A protein surface that mixes acidic side chains with exposed hydrocarbon poses a double problem: a binder must offer polar partners to the charges it covers while fitting closely against the greasy groups beside them. The target here, chorismate mutase from Maribellus sediminis, presents such a surface across helices and adjoining loops. The binder is a nanobody of 115 residues. Every structure and outcome below reflects a computed view of the interface, not a laboratory measurement.

Target sequence: MMNLKNPNQCNSLEELRVEIDKIDHQIIRLFAERLKYVEAVVGFKNDEEGVIAAERKDFVIRQRGEWAQESGLDPITIKQMYTVLINRNIQHELELLNNKIKQTGTESK

Starting nanobody: QVQLQESGGGLVQAGGSLRLSCAASGSIAGVTLRTWYRQAPGKQREWVATMASNGFRVYASSVEGRFTLSRDNAKNTVYLQMNSLKPEDTAVYYCNLKQKGVRYWGQGTQVTVSS

This is the structural model for those sequences.
């Protein structure tokens, strides 16, 4: 749990900004942790189609909008944030997948 | 079913541009992805860029901002516009596509960027 001063106990703009900075630092640390799992998912993907996963991407973005609504956040904002994040994750996953595509089977070269 | 032909490679000075073409002949029904890879001599093949059938385009970080995918559906052709070329971009560039779970490769086109 973060050690935060309640908003109604902050006596200045500077005090509020300190608390917001603490929160944003934790959010960034959680995104970094999330990235470890995104990287691990590549181990279960066989090709670019699996990484791009257009239907799964759409589902996740919609669900994050629903979670935003439930938490009193703007769903449009949260969905846009996750769209950017997931598109960058797809790029990263495709770069990682490249090191695995040398596999054989029905594919040529 | 599907045959691919790459073209547009050649020799270019650093900082120059080339446009590669990947033309598909035959039936393209069920094509989900078109992807560019490259391979320099003695090196592992590197993913460069992918275009999904819905128009989503994604680029390797090493080429993002310099390379652009586009397509001409009437010609069944995907283009890779390569700008601000560097010697590190020297490789044989391969186009492939995936149709109904099967991957098809072209023969490749050589790109050489001199310093």
């Amino acid at each position: 749990m973060m050690n935060l001063k309640n908003p109604n106990q902050c006596n200045s703009l500077e005090e509020l900004r300190v608390e917001i900075d603490k929160i944003d630092h934790q959010i960034i640390r959680l995104f970094a942790e999330r990235l470890k799992y995104v990287e691990a998912v590549v181990g279960f993907k066989n090709d670019e189609e699996g990484v791009i996963a257009a239907e799964r991407k759409d589902f996740v973005i919609r669900q994050r909008g629903e979670w935003a609504q439930e938490s009193g956040l703007d769903p449009i904002t949260i969905k846009q944030m996750y769209t950017v994040l997931i598109n960058r994750n797809i790029q990263h996953e495709l770069e990682l997948l490249n090191n695995k595509i040398k596999q054989t089977g029905t594919e040529s070269k | 079913q599907v045959q691919l032909q790459e073209s547009g490679g050649g020799l270019v000075q650093a900082g120059g541009s080339l446009r590669l073409s990947c033309a598909a002949s035959g039936s393209i029904a069920g094509v989900t992805l078109r992807t560019w890879y490259r391979q320099a001599p003695g090196k592992q093949r590197e993913w460069v860029a992918t275009m999904a059938s819905n128009g989503f385009r994604v680029y390797a970080s090493s080429v993002e901002g310099r390379f652009t995918l586009s397509r001409d559906n009437a010609k069944n052709t995907v283009y890779l516009q390569m700008n601000s070329l560097k010697p590190e971009d020297t490789a044989v560039y391969y186009c492939n596509l995936k149709q109904k779970g099967v991957r098809y490769w072209g023969q490749g086109t050589q790109v050489t960027v001199s310093s």

Numbering runs sequentially along each chain and follows no antibody scheme. The starting design serves as the current lead until a variant outperforms it.

Trial 1 makes the replacement N54Y in CDR2, where the binder's Asn54 only grazes target Ala54. Binding after N54Y is predicted to be about unchanged. The tyrosine does rest against target Ala54, but covering so small a side chain probably earns little. Asn54 stays.

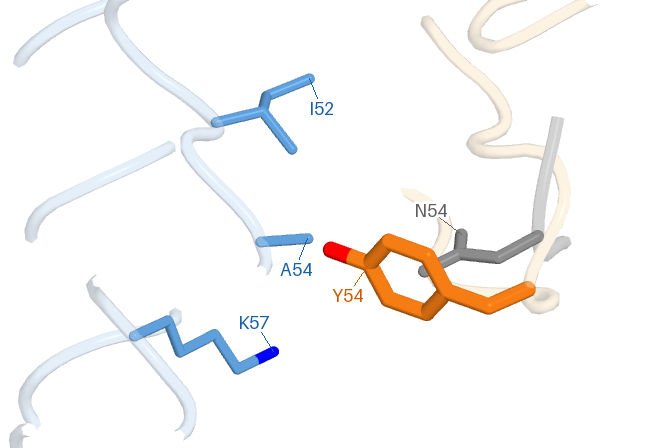
N54Y near target Ile52, Ala54 and Lys57, with the old side chain in gray, the new one in orange and target residues in blue. Throughout, dashed lines are the polar contacts of just the one model drawn; the text counts only contacts that most of the models share.

Trial 2 tests V58N in CDR2, where valine lies against target Gln91 and Leu94. Here the replacement lowers predicted binding. No reliable placement emerges for the variant, but a polar amide is plausibly a poor neighbor for leucine, which cannot repay it for lost hydrogen bonds to water.

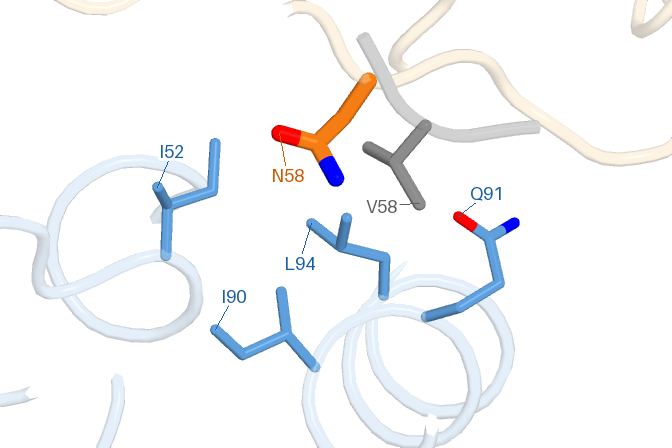
V58N with target Ile52, Ile90, Gln91 and Leu94.

Trial 3 moves to CDR1 with T32N, changing a threonine that leans on target Glu49. With this replacement, modelled binding gets worse. The new contacts are uncertain. Both side chains are polar, so threonine's particular shape may matter more than polarity alone.

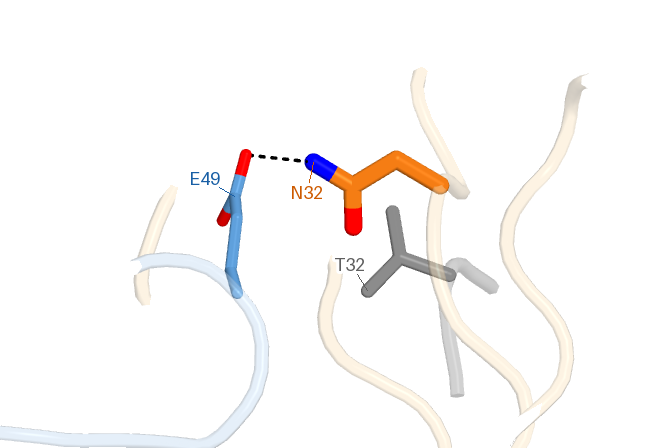
T32N beside target Glu49.

Trial 4 introduces F56L in CDR2, where the phenylalanine ring meets target Ile52, Asn87 and Ile90. This variant is predicted to bind more loosely, and its position on the target is unresolved. Leucine remains hydrophobic, which suggests that greasiness alone does not satisfy this position.

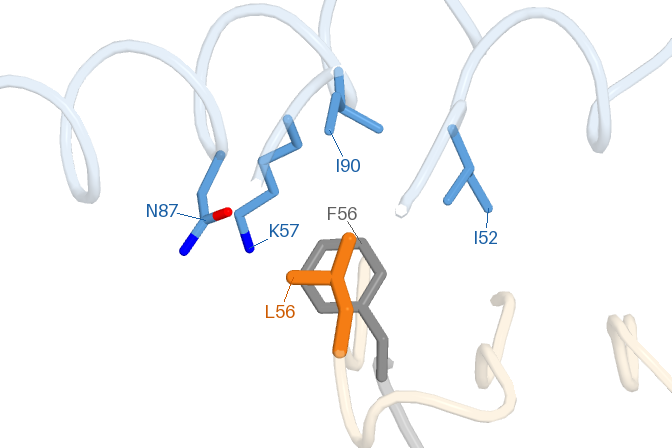
F56L among target Ile52, Lys57, Asn87 and Ile90.

Trial 5 makes L33I in CDR1, where leucine touches target Glu48 and Glu49. Predicted recognition of the target improves, and the variant becomes the current lead. Ile33 sits against target Glu49, while binder Thr35 gains packing and a hydrogen bond with target Glu48, and binder Phe56 loses touch with target Asn87. Moving the side chain's branch toward the backbone may give that carboxylate room to reach a polar partner.

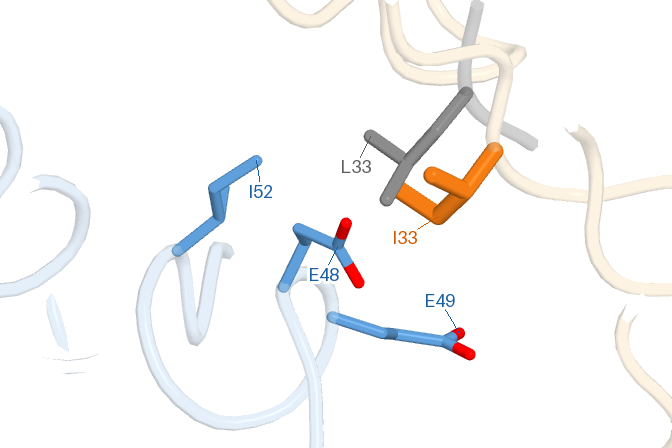
L33I with target Glu48, Glu49 and Ile52.

Trial 6 tests R103L in CDR3, where arginine forms a salt bridge with target Glu48. The variant is predicted to engage the target far less strongly than the current lead, and it yields no dependable bound arrangement. Leucine offers neither charge nor side-chain hydrogen bonds, so the glutamate presumably loses an important partner.

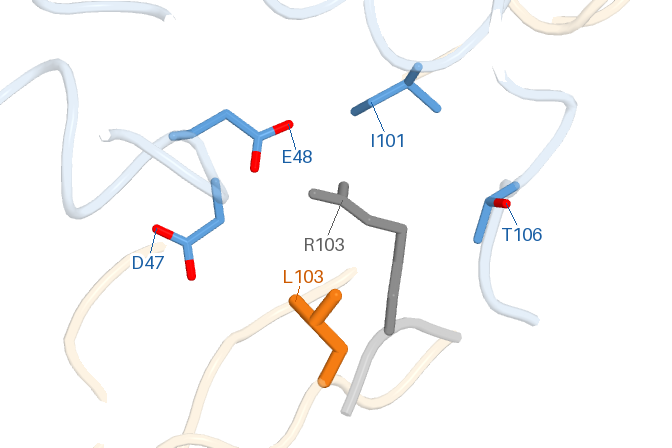
R103L near target Asp47, Glu48 and Ile101.

Trial 7 brings F56S to a ring that now rests on target Ile52 and Ile90. Binding after F56S is predicted to be reduced. The new geometry is unclear, but serine is probably too small and polar to cover those isoleucines.

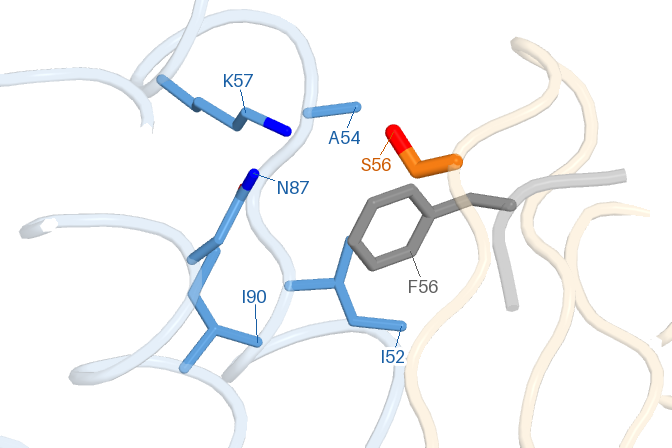
F56S with target Ile52, Asn87 and Ile90.

Trial 8 makes T50K in CDR2. In the current lead, this threonine nestles against target Glu48. Here the replacement sharply lowers computed binding, leaving no trustworthy model of the complex. A positive charge beside glutamate sounds attractive, but lysine may simply be too long for a space that holds threonine.

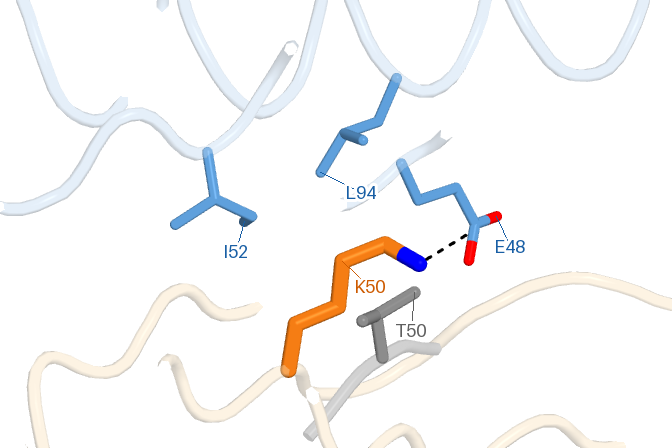
T50K among target Glu48, Ile52 and Leu94.

Trial 9 tests F56I, again replacing the ring that covers target Ile52 and Ile90. Predicted binding gets better, and F56I joins L33I in the current lead. Ile56 keeps only the contact with target Ile52. Binder Val58 now also reaches that isoleucine while leaving target Gln91, binder Trp105 meets target Gln103, and binder Thr35 loses its packing against target Glu48. Since leucine fared worse, albeit before L33I, the likely advantage is shape: branching close to the backbone may let neighboring residues settle differently.

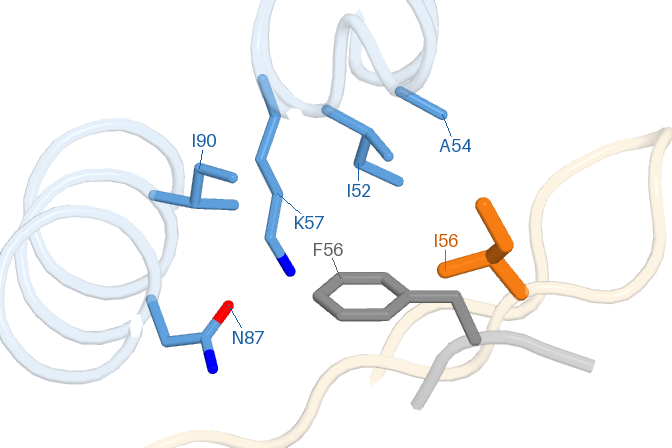
F56I with target Ile52, Asn87 and Ile90.

Trial 10 introduces Y104L in CDR3, at a tyrosine with no persistent contact to the target. The variant is expected to bind far more loosely and cannot be placed with confidence. Direct contacts do not explain this result. One possibility is that the ring supports the conformation of CDR3.

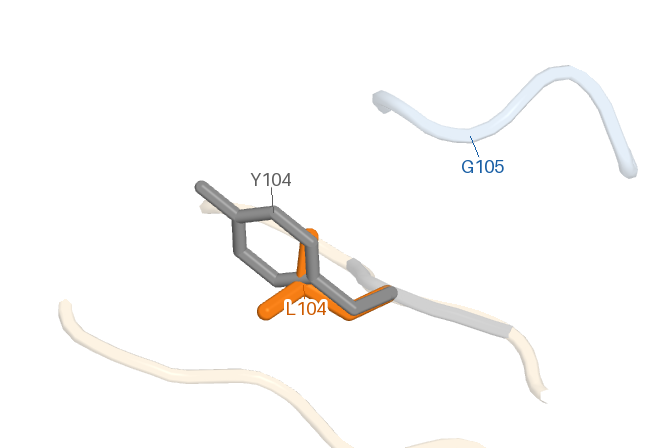
Y104L, laid onto the earlier design's pose, near target Gly105.

Trial 11 makes A52V in CDR2, where the binder's alanine just brushes target Glu49 and Ile52. Modelled recognition improves, so A52V is carried forward with L33I and F56I. The valine presses against target Glu48, Glu49 and Ile52, and binder Trp105 gains contact with target Lys102. The added methyl groups probably fill space that alanine leaves empty. Even glutamate has a hydrocarbon stem that can accept such packing.

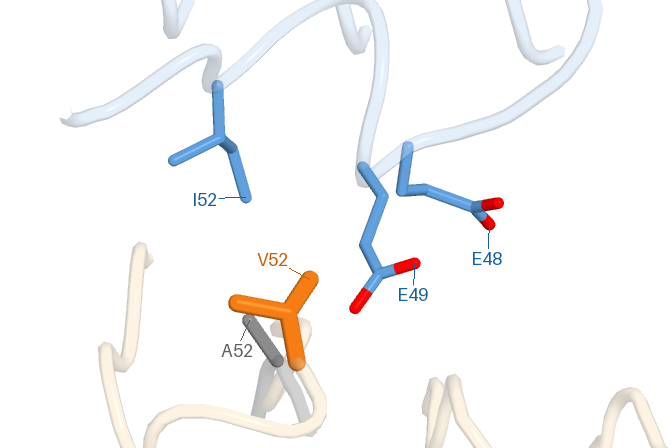
A52V beside target Glu48, Glu49 and Ile52.

Trial 12 tests Y104F, removing the hydroxyl from the tyrosine that makes no lasting target contact. The variant is predicted to engage the target about as strongly as the current lead, which keeps Tyr104. Phenylalanine likewise finds no steady partner on the target. Read alongside Y104L, this suggests that the aromatic ring matters and the hydroxyl is dispensable.

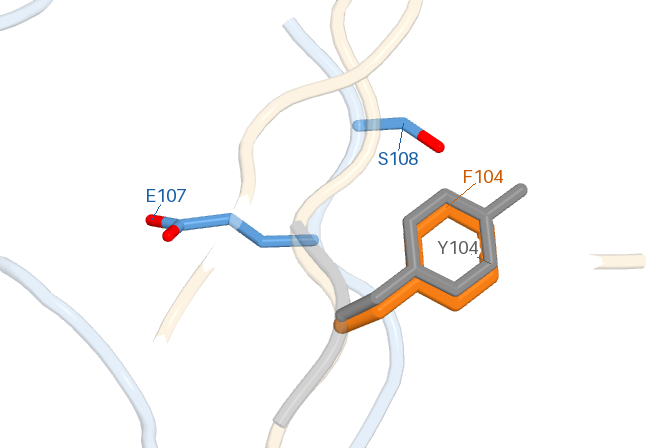
Y104F near target Glu107 and Ser108.

Trial 13 introduces R103K. The arginine now lies along target Ile101 as well as pairing with target Glu48. Binding after R103K is predicted to be greatly reduced. Lysine retains the salt bridge, but the binder shifts: its Ile33 leaves target Asp47 and Glu48, and its Thr35 loses the hydrogen bond to that glutamate. New contacts from binder Thr32 to target Glu49 and from binder Trp47 to target Asn98 apparently fail to compensate. Arginine's reach and flat guanidinium group seem to matter beyond its charge.

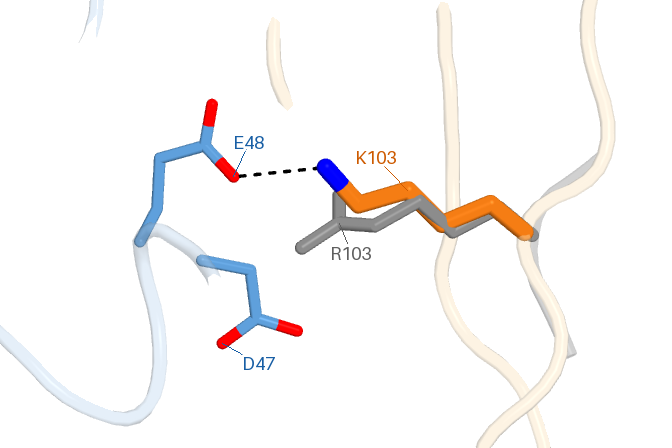
R103K with target Asp47 and Glu48, the old binder laid onto the new pose.

Trial 14 makes T32I, at a threonine that now only skims target Glu49. Here the replacement lowers predicted binding severely, and no clear docking arrangement emerges. So light a contact does not account for so large an effect. Given the asparagine result, this position may need both threonine's compactness and its hydroxyl.

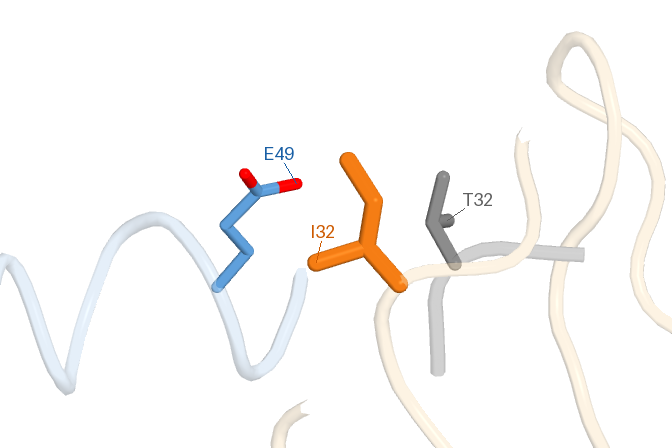
T32I beside target Glu49.

Trial 15 tests R103F, exchanging the arginine that contacts target Glu48 and Ile101 for an aromatic residue. Computed binding gets far worse, with the new contacts left undetermined. A ring could in principle cover the isoleucine, but it cannot form a salt bridge, so flatness without charge appears insufficient.

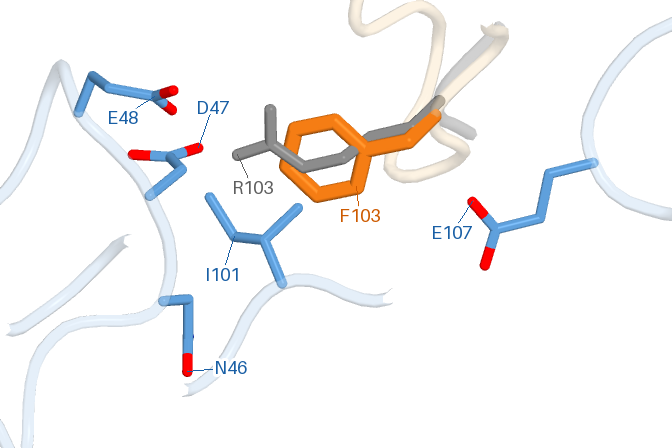
R103F, laid onto the earlier design's pose, with target Asp47, Glu48 and Ile101.

Trial 16 introduces K98H in CDR3, where lysine lies against target Asp47 and forms a salt bridge with it. The variant is predicted to bind much more loosely. Histidine touches target Asp47 and Glu49 but makes no salt bridge. Binder Val52 also loses contact with target Glu48, and binder Ser53 loses its hydrogen bonds to target Glu49. The shorter, mostly neutral side chain probably both sacrifices the ion pair and disturbs CDR2's hold on the acidic stretch.

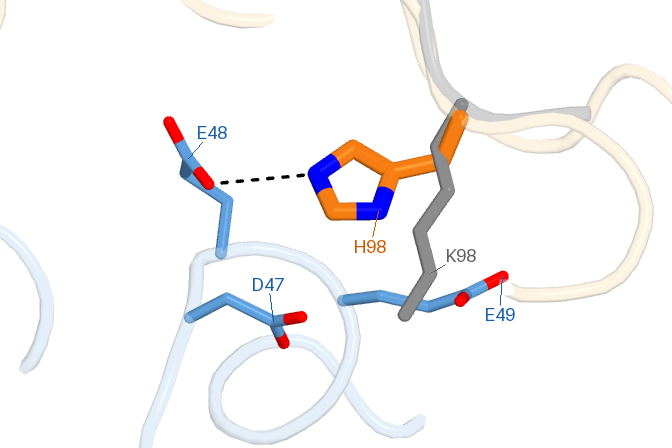
K98H with target Asp47, Glu48 and Glu49, the old binder laid onto the new pose.

Trial 17 makes R103H, at the arginine that pairs with target Glu48 and touches target Ile101. Predicted recognition is far poorer than in the current lead, and the bound geometry is uncertain. Histidine can donate a hydrogen bond, but it likely lacks the length and dependable charge needed here.

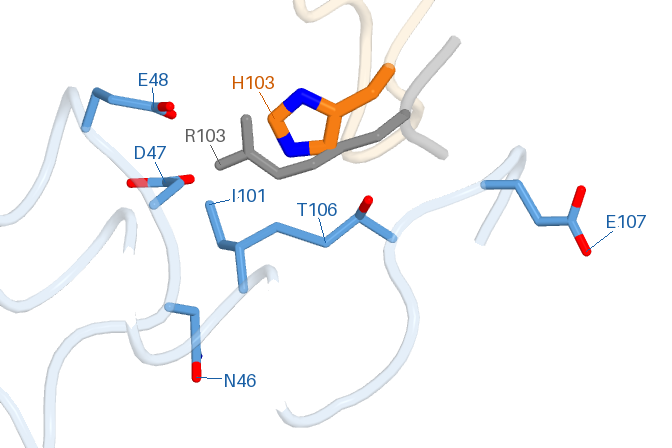
R103H near target Asn46, Asp47, Glu48 and Ile101.

The best design overall is the one from trial 11, carrying L33I, A52V and F56I. It is predicted to bind far better than the starting nanobody, although its modelled interface has only moderate confidence.

Final nanobody: QVQLQESGGGLVQAGGSLRLSCAASGSIAGVTIRTWYRQAPGKQREWVATMVSNGIRVYASSVEGRFTLSRDNAKNTVYLQMNSLKPEDTAVYYCNLKQKGVRYWGQGTQVTVSS

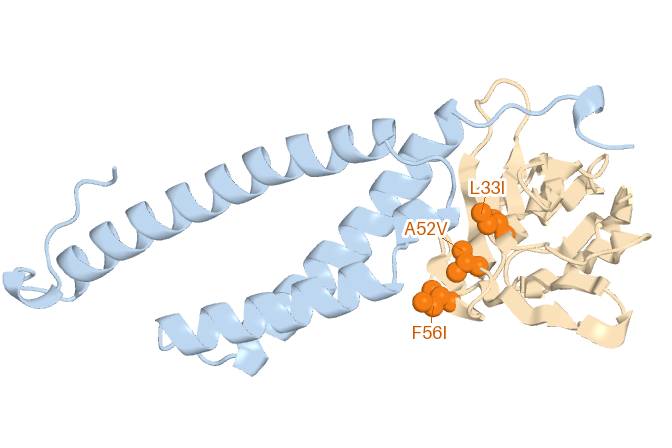
The whole final complex, with the target in pale blue, the binder in pale orange and the side chains changed by L33I, A52V and F56I as orange spheres.

The predictions favor a binder that meets the target's acidic stretch with precisely placed partners. Target Asp47 pairs with binder Lys98, target Glu48 takes a salt bridge from binder Arg103 and hydrogen bonds from binder Thr35 and Tyr37, and target Glu49 hydrogen-bonds with binder Ser53. Around these, compact branched hydrophobic side chains are favored: binder Ile33 and Val52 against the acidic stretch, and binder Val52, Ile56 and Val58 around target Ile52. The binder's framework residues Arg45, Trp47 and Trp105 extend the interface along the target from Gln91 to Gln103, though no trial tests them.

The predictions also favor keeping the binder's Thr32, its Thr50 and an aromatic ring at its position 104. They argue against lysine at binder position 50, histidine at 98, asparagine at 58, serine or leucine at 56, and every substitute tried for Arg103, even lysine. On this target, they reward side chains that match in shape as well as in chemistry.